The binder covered a long, mostly helical surface of a coiled coil domain-containing protein from Anaerolineae, where nonpolar side chains lay among charged and polar ones. It was a 76-residue minibinder that met this surface with two helices. All structures and changes in binding came from computer predictions, with no laboratory measurement.

Target sequence: MLNLNKQTIEAYQQKMRAQIKEMKAGMQMLEARAENTGADMRIQYQKNMNDWKSRIEEIEAKLNKLSGSSEDAWNDIRSGIDNTMNELQTSIQKAIDQLKN

Starting binder: MSRRSERERSDEEILALLQEAEAYSRKFREKMQQSNDPDEQQRLLSQFDRFWQRRRSLSRNANQQILRAEEEHKKQ

Co-folded model of the target and the binder:
């Protein structure tokens, strides 16, 4: 049985929220790049931005649930956050690659 | 407050590195927003791409260090 302490949960939350802030700034950087391209690329990037914002909202909601979660719920919620974060980072990498070409 | 003999970073050090990464992302945003030169934009994007790849490693290591700290706590 895992011995979860409050400090471990809070440290995870702080680090994930810092990563979200960094990603939001990076997304805005890529948005600025897309605005200096053709209309098709701008439209595609706006769709990407909307999807990324929705995934970030999902992560933020799950982070808020961690403070009151049981040990079993903690592992499920954290795994979901990690998976969504990885998918989000991969999607952003694909957008970077598209804007470079 | 025990110190580890390994090169594991503290939560404060990891958070500071992540906040520094946020500042870099904001700098890239500002530079890109001010640029009208396609060659400069391409160089900025290439620099951001390299930075982005490095930061992904930092994100994974930060999460793994939390789990390792819990395992060490159980051993004590």
């Amino acid at each position: 049985m895992l011995n979860l302490n409050k400090q471990t949960i809070e440290a995870y939350q702080q680090k994930m929220r810092a990563q979200i802030k960094e990603m939001k700034a990076g997304m805005q950087m890529l948005e600025a790049r897309a605005e200096n391209t053709g209309a098709d690329m701008r439209i595609q990037y706006q769709k990407n931005m909307n999807d990324w914002k929705s995934r970030i909202e999902e992560i933020e909601a799950k982070l808020n649930k961690l403070s009151g979660s049981s040990e079993d719920a903690w592992n499920d919620i954290r795994s979901g956050i990690d998976n969504t974060m990885n998918e989000l980072q991969t999607s952003i990498q694909k957008a970077i690659d598209q804007l470079k070409n | 407050m025990s110190r580890r003999s390994e090169r594991e970073r503290s939560d404060e050090e990891i958070l500071a590195l992540l906040q520094e990464a946020e500042a870099y992302s904001r700098k890239f945003r500002e530079k890109m927003q001010q640029s009208n030169d396609p060659d400069e934009q391409q160089r900025l994007l290439s620099q951001f791409d390299r930075f982005w790849q490095r930061r992904r490693s930092l994100s994974r290591n930060a999460n793994q260090q939390i789990l390792r700290a819990e395992e060490e706590h159980k051993k004590q």

The first candidate, Asp11Leu in binder helix 1, was predicted to boost binding. The aspartate had formed a salt bridge with target Lys15, whereas leucine lay against target Ala11, and binder Asn63 gained a hydrogen bond to Lys15. Leucine suits a nonpolar neighbour and favors helices more than aspartate does, either of which may have helped. This became the running best.

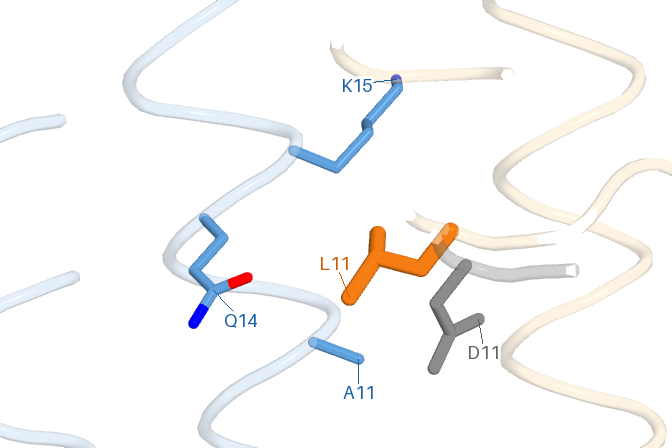
Asp11Leu beside target Ala11, Gln14 and Lys15, with the old side chain gray, the new one orange and target residues blue. Here and below, any dashes link polar atoms that lie close in one sampled model; the text goes by what most predictions agree on, which may be fewer bonds.

Arg26Glu, also in helix 1, improved predicted binding and was carried forward. Both side chains only grazed target Ala25, so the local contacts did not explain the gain. Elsewhere, binder Leu15 settled against target Ala11 and Lys15, while binder Leu11 and Leu18 lost contacts.

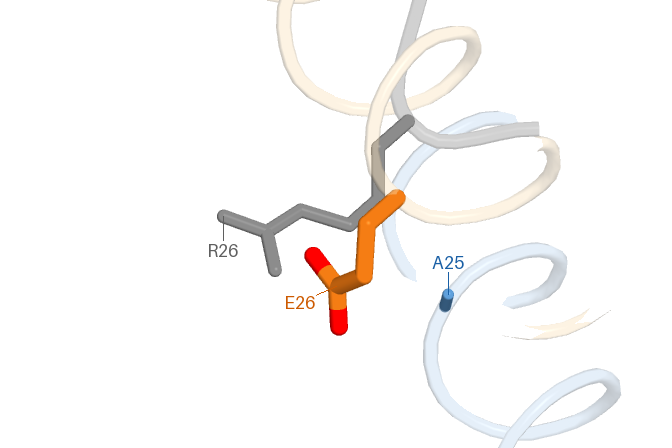
Arg26Glu near target Ala25.

Asn63Lys/Lys74Gln, in helix 2, ranked lower and was dropped. Lys63 replaced a hydrogen bond to target Asp82 with a salt bridge, and Gln74 gained a hydrogen bond to target Glu71. The new lysine also sat against target Lys15, where like charges might repel, but neither mutation was tested alone.

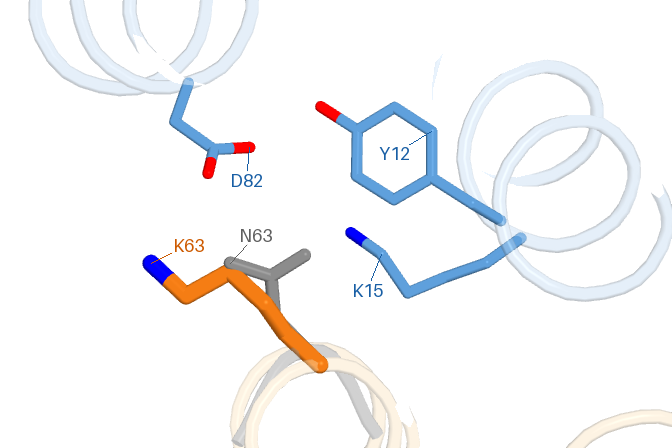
Asn63Lys among target Tyr12, Lys15 and Asp82.

With Ala21Val in helix 1, predicted binding was essentially unchanged. Alanine had rested against target Glu22, which the larger valine hardly reached. Binder Ser59 lost its hydrogen bonds as polar contacts formed elsewhere, perhaps an even trade. Alanine stayed.

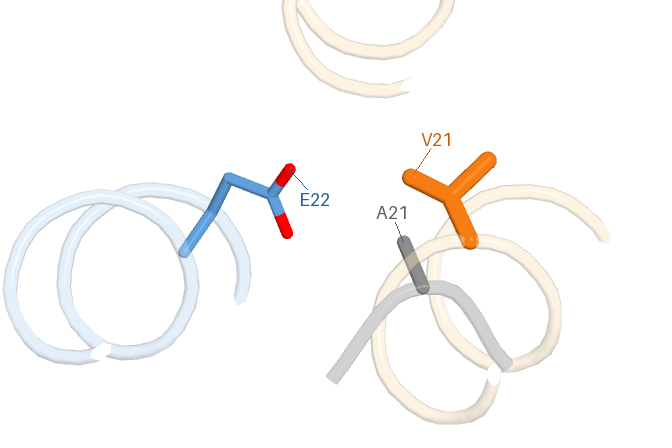
Ala21Val next to target Glu22.

Asn63Tyr sharply reduced predicted binding and was discarded. The tyrosine reached target Tyr12 and hydrogen-bonded to target Arg78, but gave up the asparagine's bond to target Asp82. Binder Arg56 and Ser59 also lost hydrogen bonds. Together with the lysine variant, this suggested that a compact, neutral side chain fitted best between target Lys15 and Asp82.

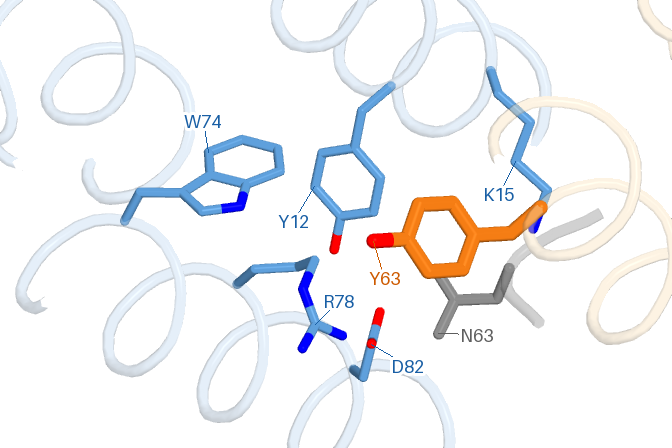
Asn63Tyr with target Tyr12, Lys15, Trp74, Arg78 and Asp82.

Predicted affinity was lower with His73Asn, near the end of helix 2, so histidine was retained. Its ring had covered target Leu4 and Asn5, while the smaller asparagine touched target Asn3 instead. Farther away, binder Trp52 and Arg56 lost their hydrogen bonds to target Gln93.

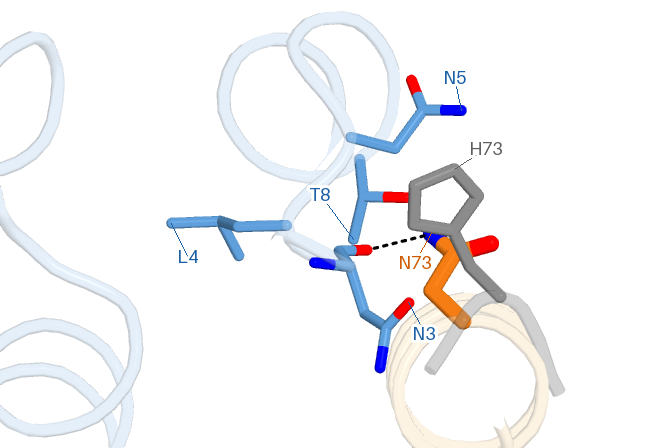
His73Asn beside target Asn3, Leu4, Asn5 and Thr8.

Ser25Ala/His73Lys, one mutation in each helix, ranked much lower and was not kept. Binder position 25 shifted its contact from target Ala25 to Glu22 and lost its hydroxyl. Lys73 still reached target Leu4 but no longer Asn5. Either mutation, or both, could have been responsible.

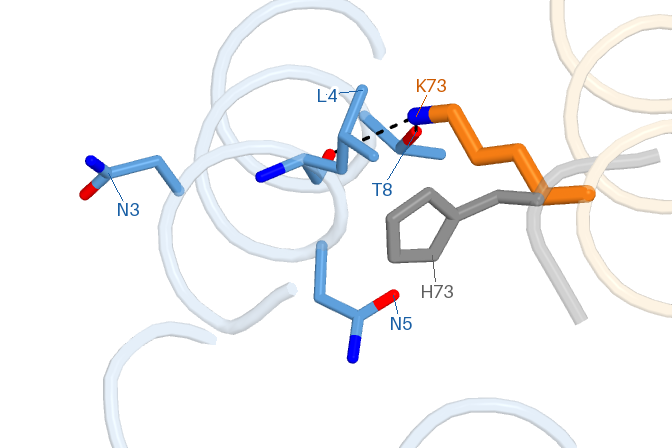
His73Lys beside target Asn3, Leu4, Asn5 and Thr8.

Asp49Ala/Trp52Phe, in the middle of helix 2, was predicted to diminish binding greatly and was rejected. Alanine removed a salt bridge to target Lys100, a hydrogen bond to Gln93 and contact with Ile96. Phenylalanine still lay against target Met23, Ile92 and Ile96, but lacked the indole NH that can bond to Gln93. The lost polar contacts probably outweighed any relief from taking the aspartate away from target Asp97, though the two mutations' shares were unknown.

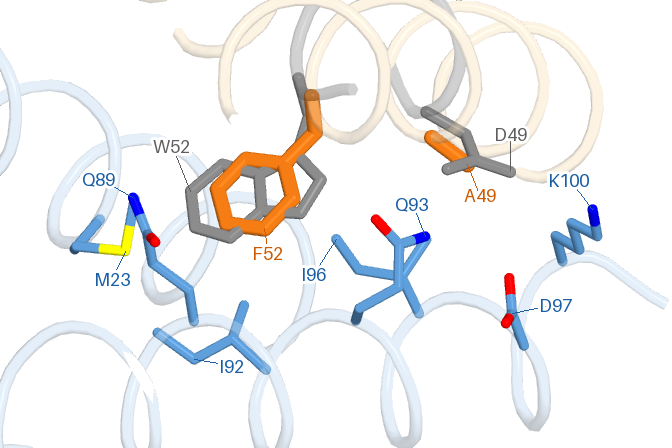
Asp49Ala/Trp52Phe facing target Met23, Gln89, Ile92, Gln93, Ile96, Asp97 and Lys100.

Leu18Val/Arg29Leu in helix 1 reduced predicted binding, leaving the running best in place. Leu29 met target Gln28 and Met29 just as arginine had, and Val18 made closer contact with target Gln14 and Ala18. Binder Leu15, however, came away from target Ala11 and Lys15. That rearrangement may have been the cost, but it could not be assigned to either mutation.

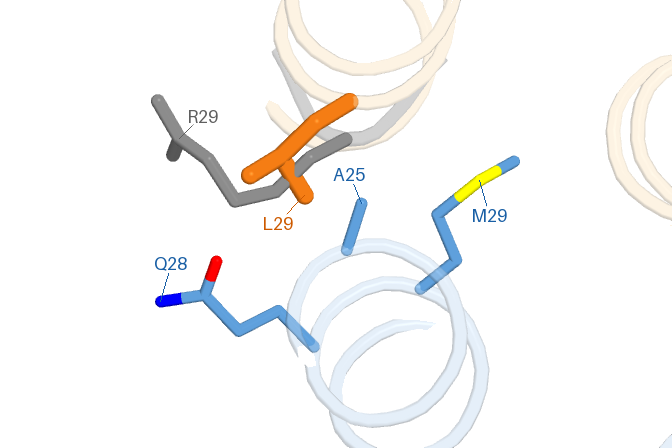
Arg29Leu near target Ala25, Gln28 and Met29.

His73Glu ranked lower and was set aside. Glutamate hydrogen-bonded to target Asn5 but lost contact with Leu4. None of the replacements tried here touched both residues, suggesting that the flat histidine ring fitted this end of the target better.

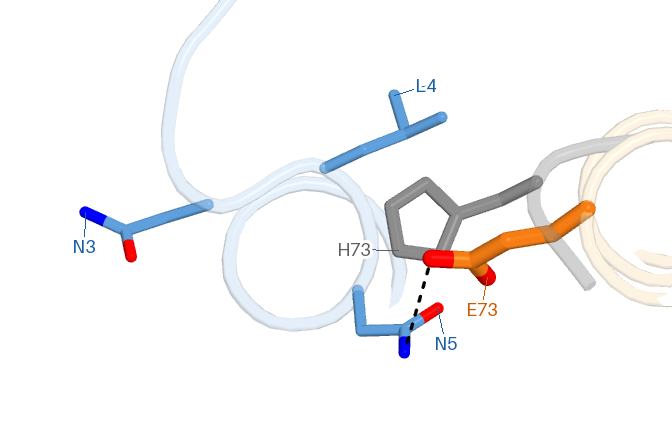
His73Glu by target Asn3, Leu4 and Asn5.

For Phe48Leu in helix 2, predicted affinity was far lower, and phenylalanine stayed. The ring had lain against target Gly26, Met29 and Ile96. Glycine leaves a hollow on a helix surface, which leucine may have been too small to fill. The variant could not be placed reliably on the target, so its contacts were unknown.

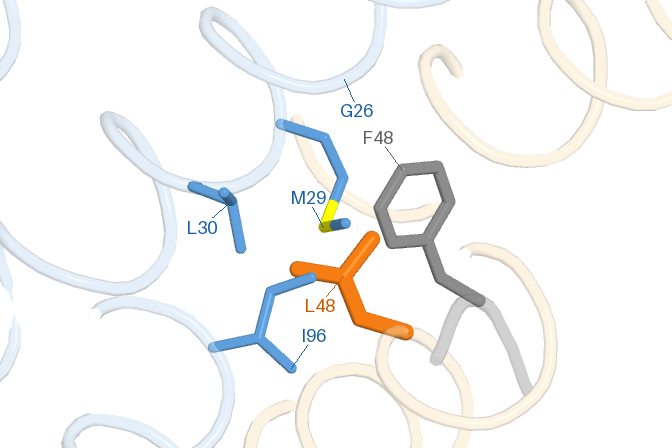
Phe48Leu laid onto the earlier design's pose, with target Gly26, Met29, Leu30 and Ile96.

Arg55Met/Glu70Ile, both in helix 2, was predicted to boost binding and became the running best. Arg55 had touched target Glu22, whereas methionine found no consistent partner. Glu70 had only skimmed the target, but isoleucine fitted against target Thr8 and Trp74. A nonpolar side chain on that aromatic surface was a plausible source of the gain, although the pair was never separated.

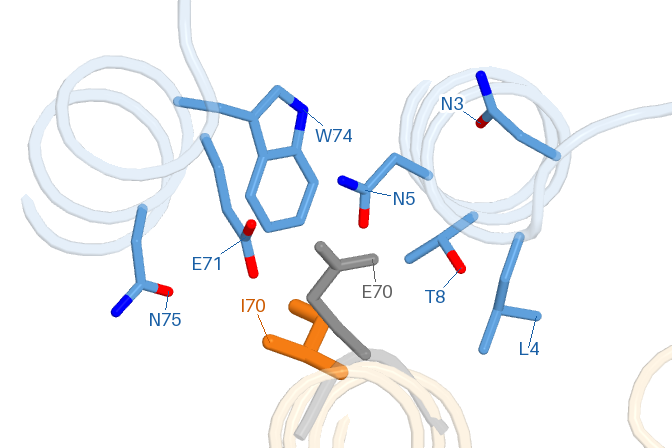
Glu70Ile with target Asn3, Leu4, Asn5, Thr8, Glu71, Trp74 and Asn75.

Ser25Asn ranked far below the running best and was dropped. In that design the serine hydrogen-bonded to target Glu22 and sat against target Ala25. Asparagine only brushed Glu22, and the binder shifted, pulling its Ile70 off target Thr8. As the earlier pair containing Ser25Ala had also ranked much lower, the site may need both small size and a hydroxyl.

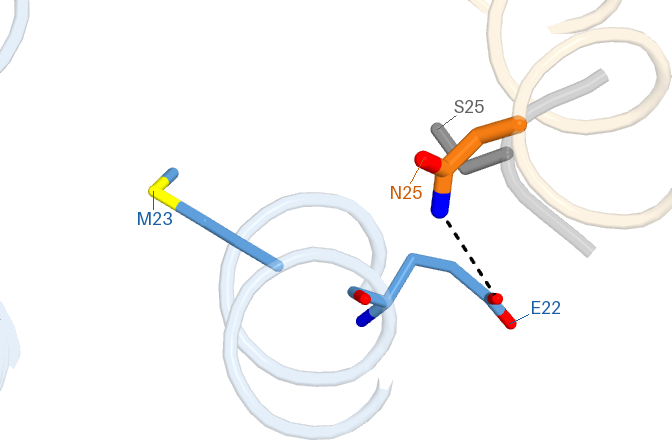
Ser25Asn near target Glu22 and Met23, with the old binder laid onto the new pose.

Predicted binding was heavily reduced by Leu45Ala in helix 2, and leucine was kept. It had pressed against target Leu99 and Lys100, which alanine scarcely reached. The shorter side chain probably left a gap in the nonpolar patch next to binder Phe48.

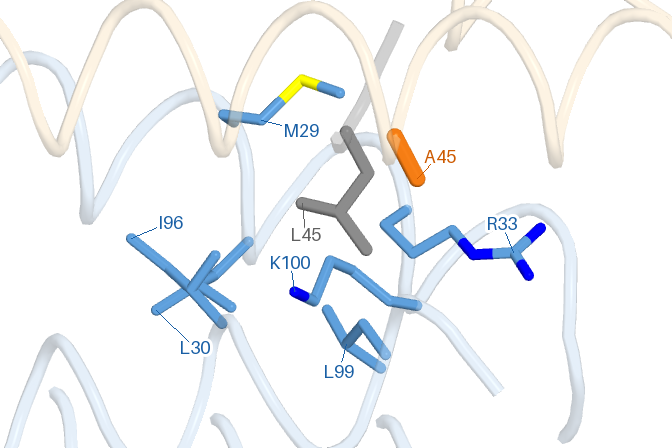
Leu45Ala facing target Met29, Leu30, Arg33, Ile96, Leu99 and Lys100.

Glu22Ala in binder helix 1 made no appreciable difference to predicted affinity and was not adopted. Both residues touched target Lys21. The glutamate had no salt bridge there in the running best, so its charge apparently contributed little.

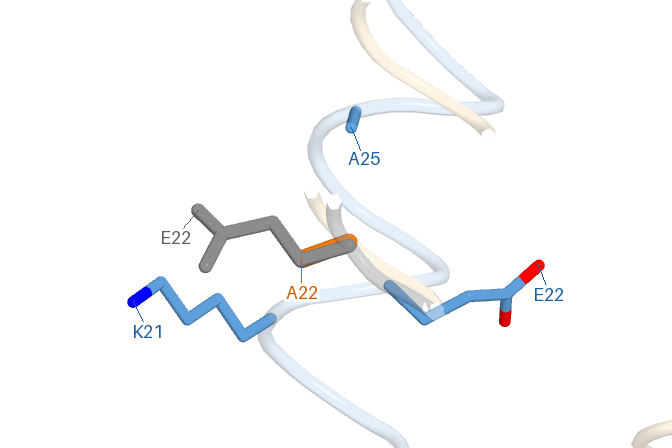
Binder Glu22Ala beside target Lys21, Glu22 and Ala25.

Leu11Gly was predicted to diminish binding severely and was discarded. Leucine by then made only light contact with target Ala11, and glycine had no lasting contact. Binder Leu15 lost target Lys15, and the distant hydrogen bonds from binder Trp52 and Arg56 to target Gln93 disappeared. Since both aspartate and glycine ranked below leucine, this position may have mattered mainly for supporting helix 1.

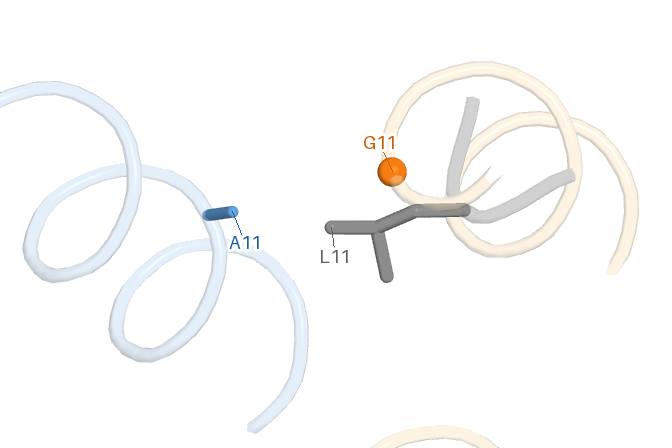
Leu11Gly near target Ala11.

Glu26Phe left predicted binding about the same, so glutamate remained. Both side chains lay against target Ala25, and the ring found no further partner. With two such different residues ranking alike, the earlier gain here may have come from removing arginine.

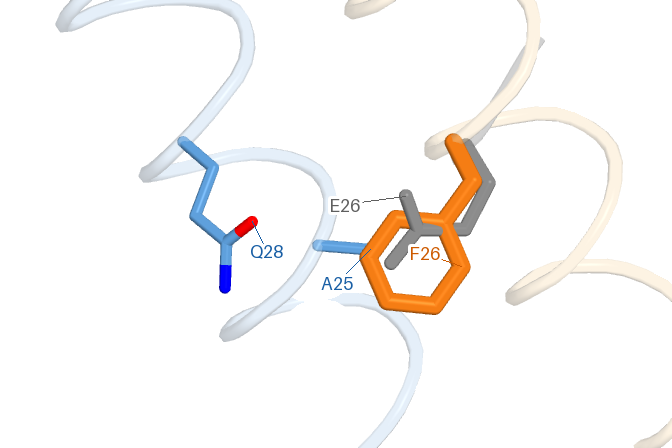
Glu26Phe beside target Ala25 and Gln28.

The best design overall carried Asp11Leu/Arg26Glu/Arg55Met/Glu70Ile. It ranked far higher than the starting binder, and its interface was predicted with confidence.

Final binder: MSRRSERERSLEEILALLQEAEAYSEKFREKMQQSNDPDEQQRLLSQFDRFWQRMRSLSRNANQQILRAIEEHKKQ

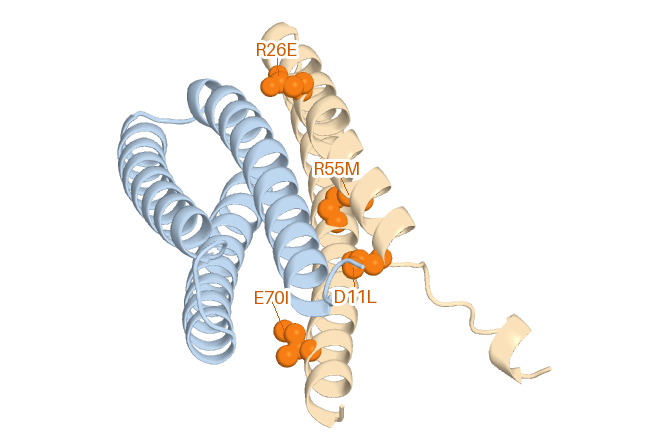
The final complex, with the target pale blue, the binder pale orange and side chains that differ from the start as orange spheres.

For this target, the predictions favored large nonpolar side chains on binder helix 2: Leu45 against target Leu99, and Phe48 over target Gly26, Met29, Leu30 and Ile96. Beside them, binder Asp49 and Trp52, tested only together, combined contact with target Ile96 and hydrogen bonds to Gln93, with the aspartate also pairing with target Lys100. Farther along, the preferred residues were a compact, neutral Asn63 between target Lys15 and Asp82, and His73 against target Leu4. Ile70 on target Thr8 and Trp74 was favored in combination with Met55.

On binder helix 1, the predictions favored a helix-forming leucine at position 11, a small serine at 25 bonded to target Glu22, and glutamate or phenylalanine over arginine at 26. Binder positions 21 and 22 tolerated the mutations tried. The changes to avoid were shrinking binder Leu45 or Phe48, removing the polar groups of Asp49 and Trp52 together, enlarging Ser25 or Asn63, replacing His73 with the polar or charged residues tried, and putting glycine at position 11.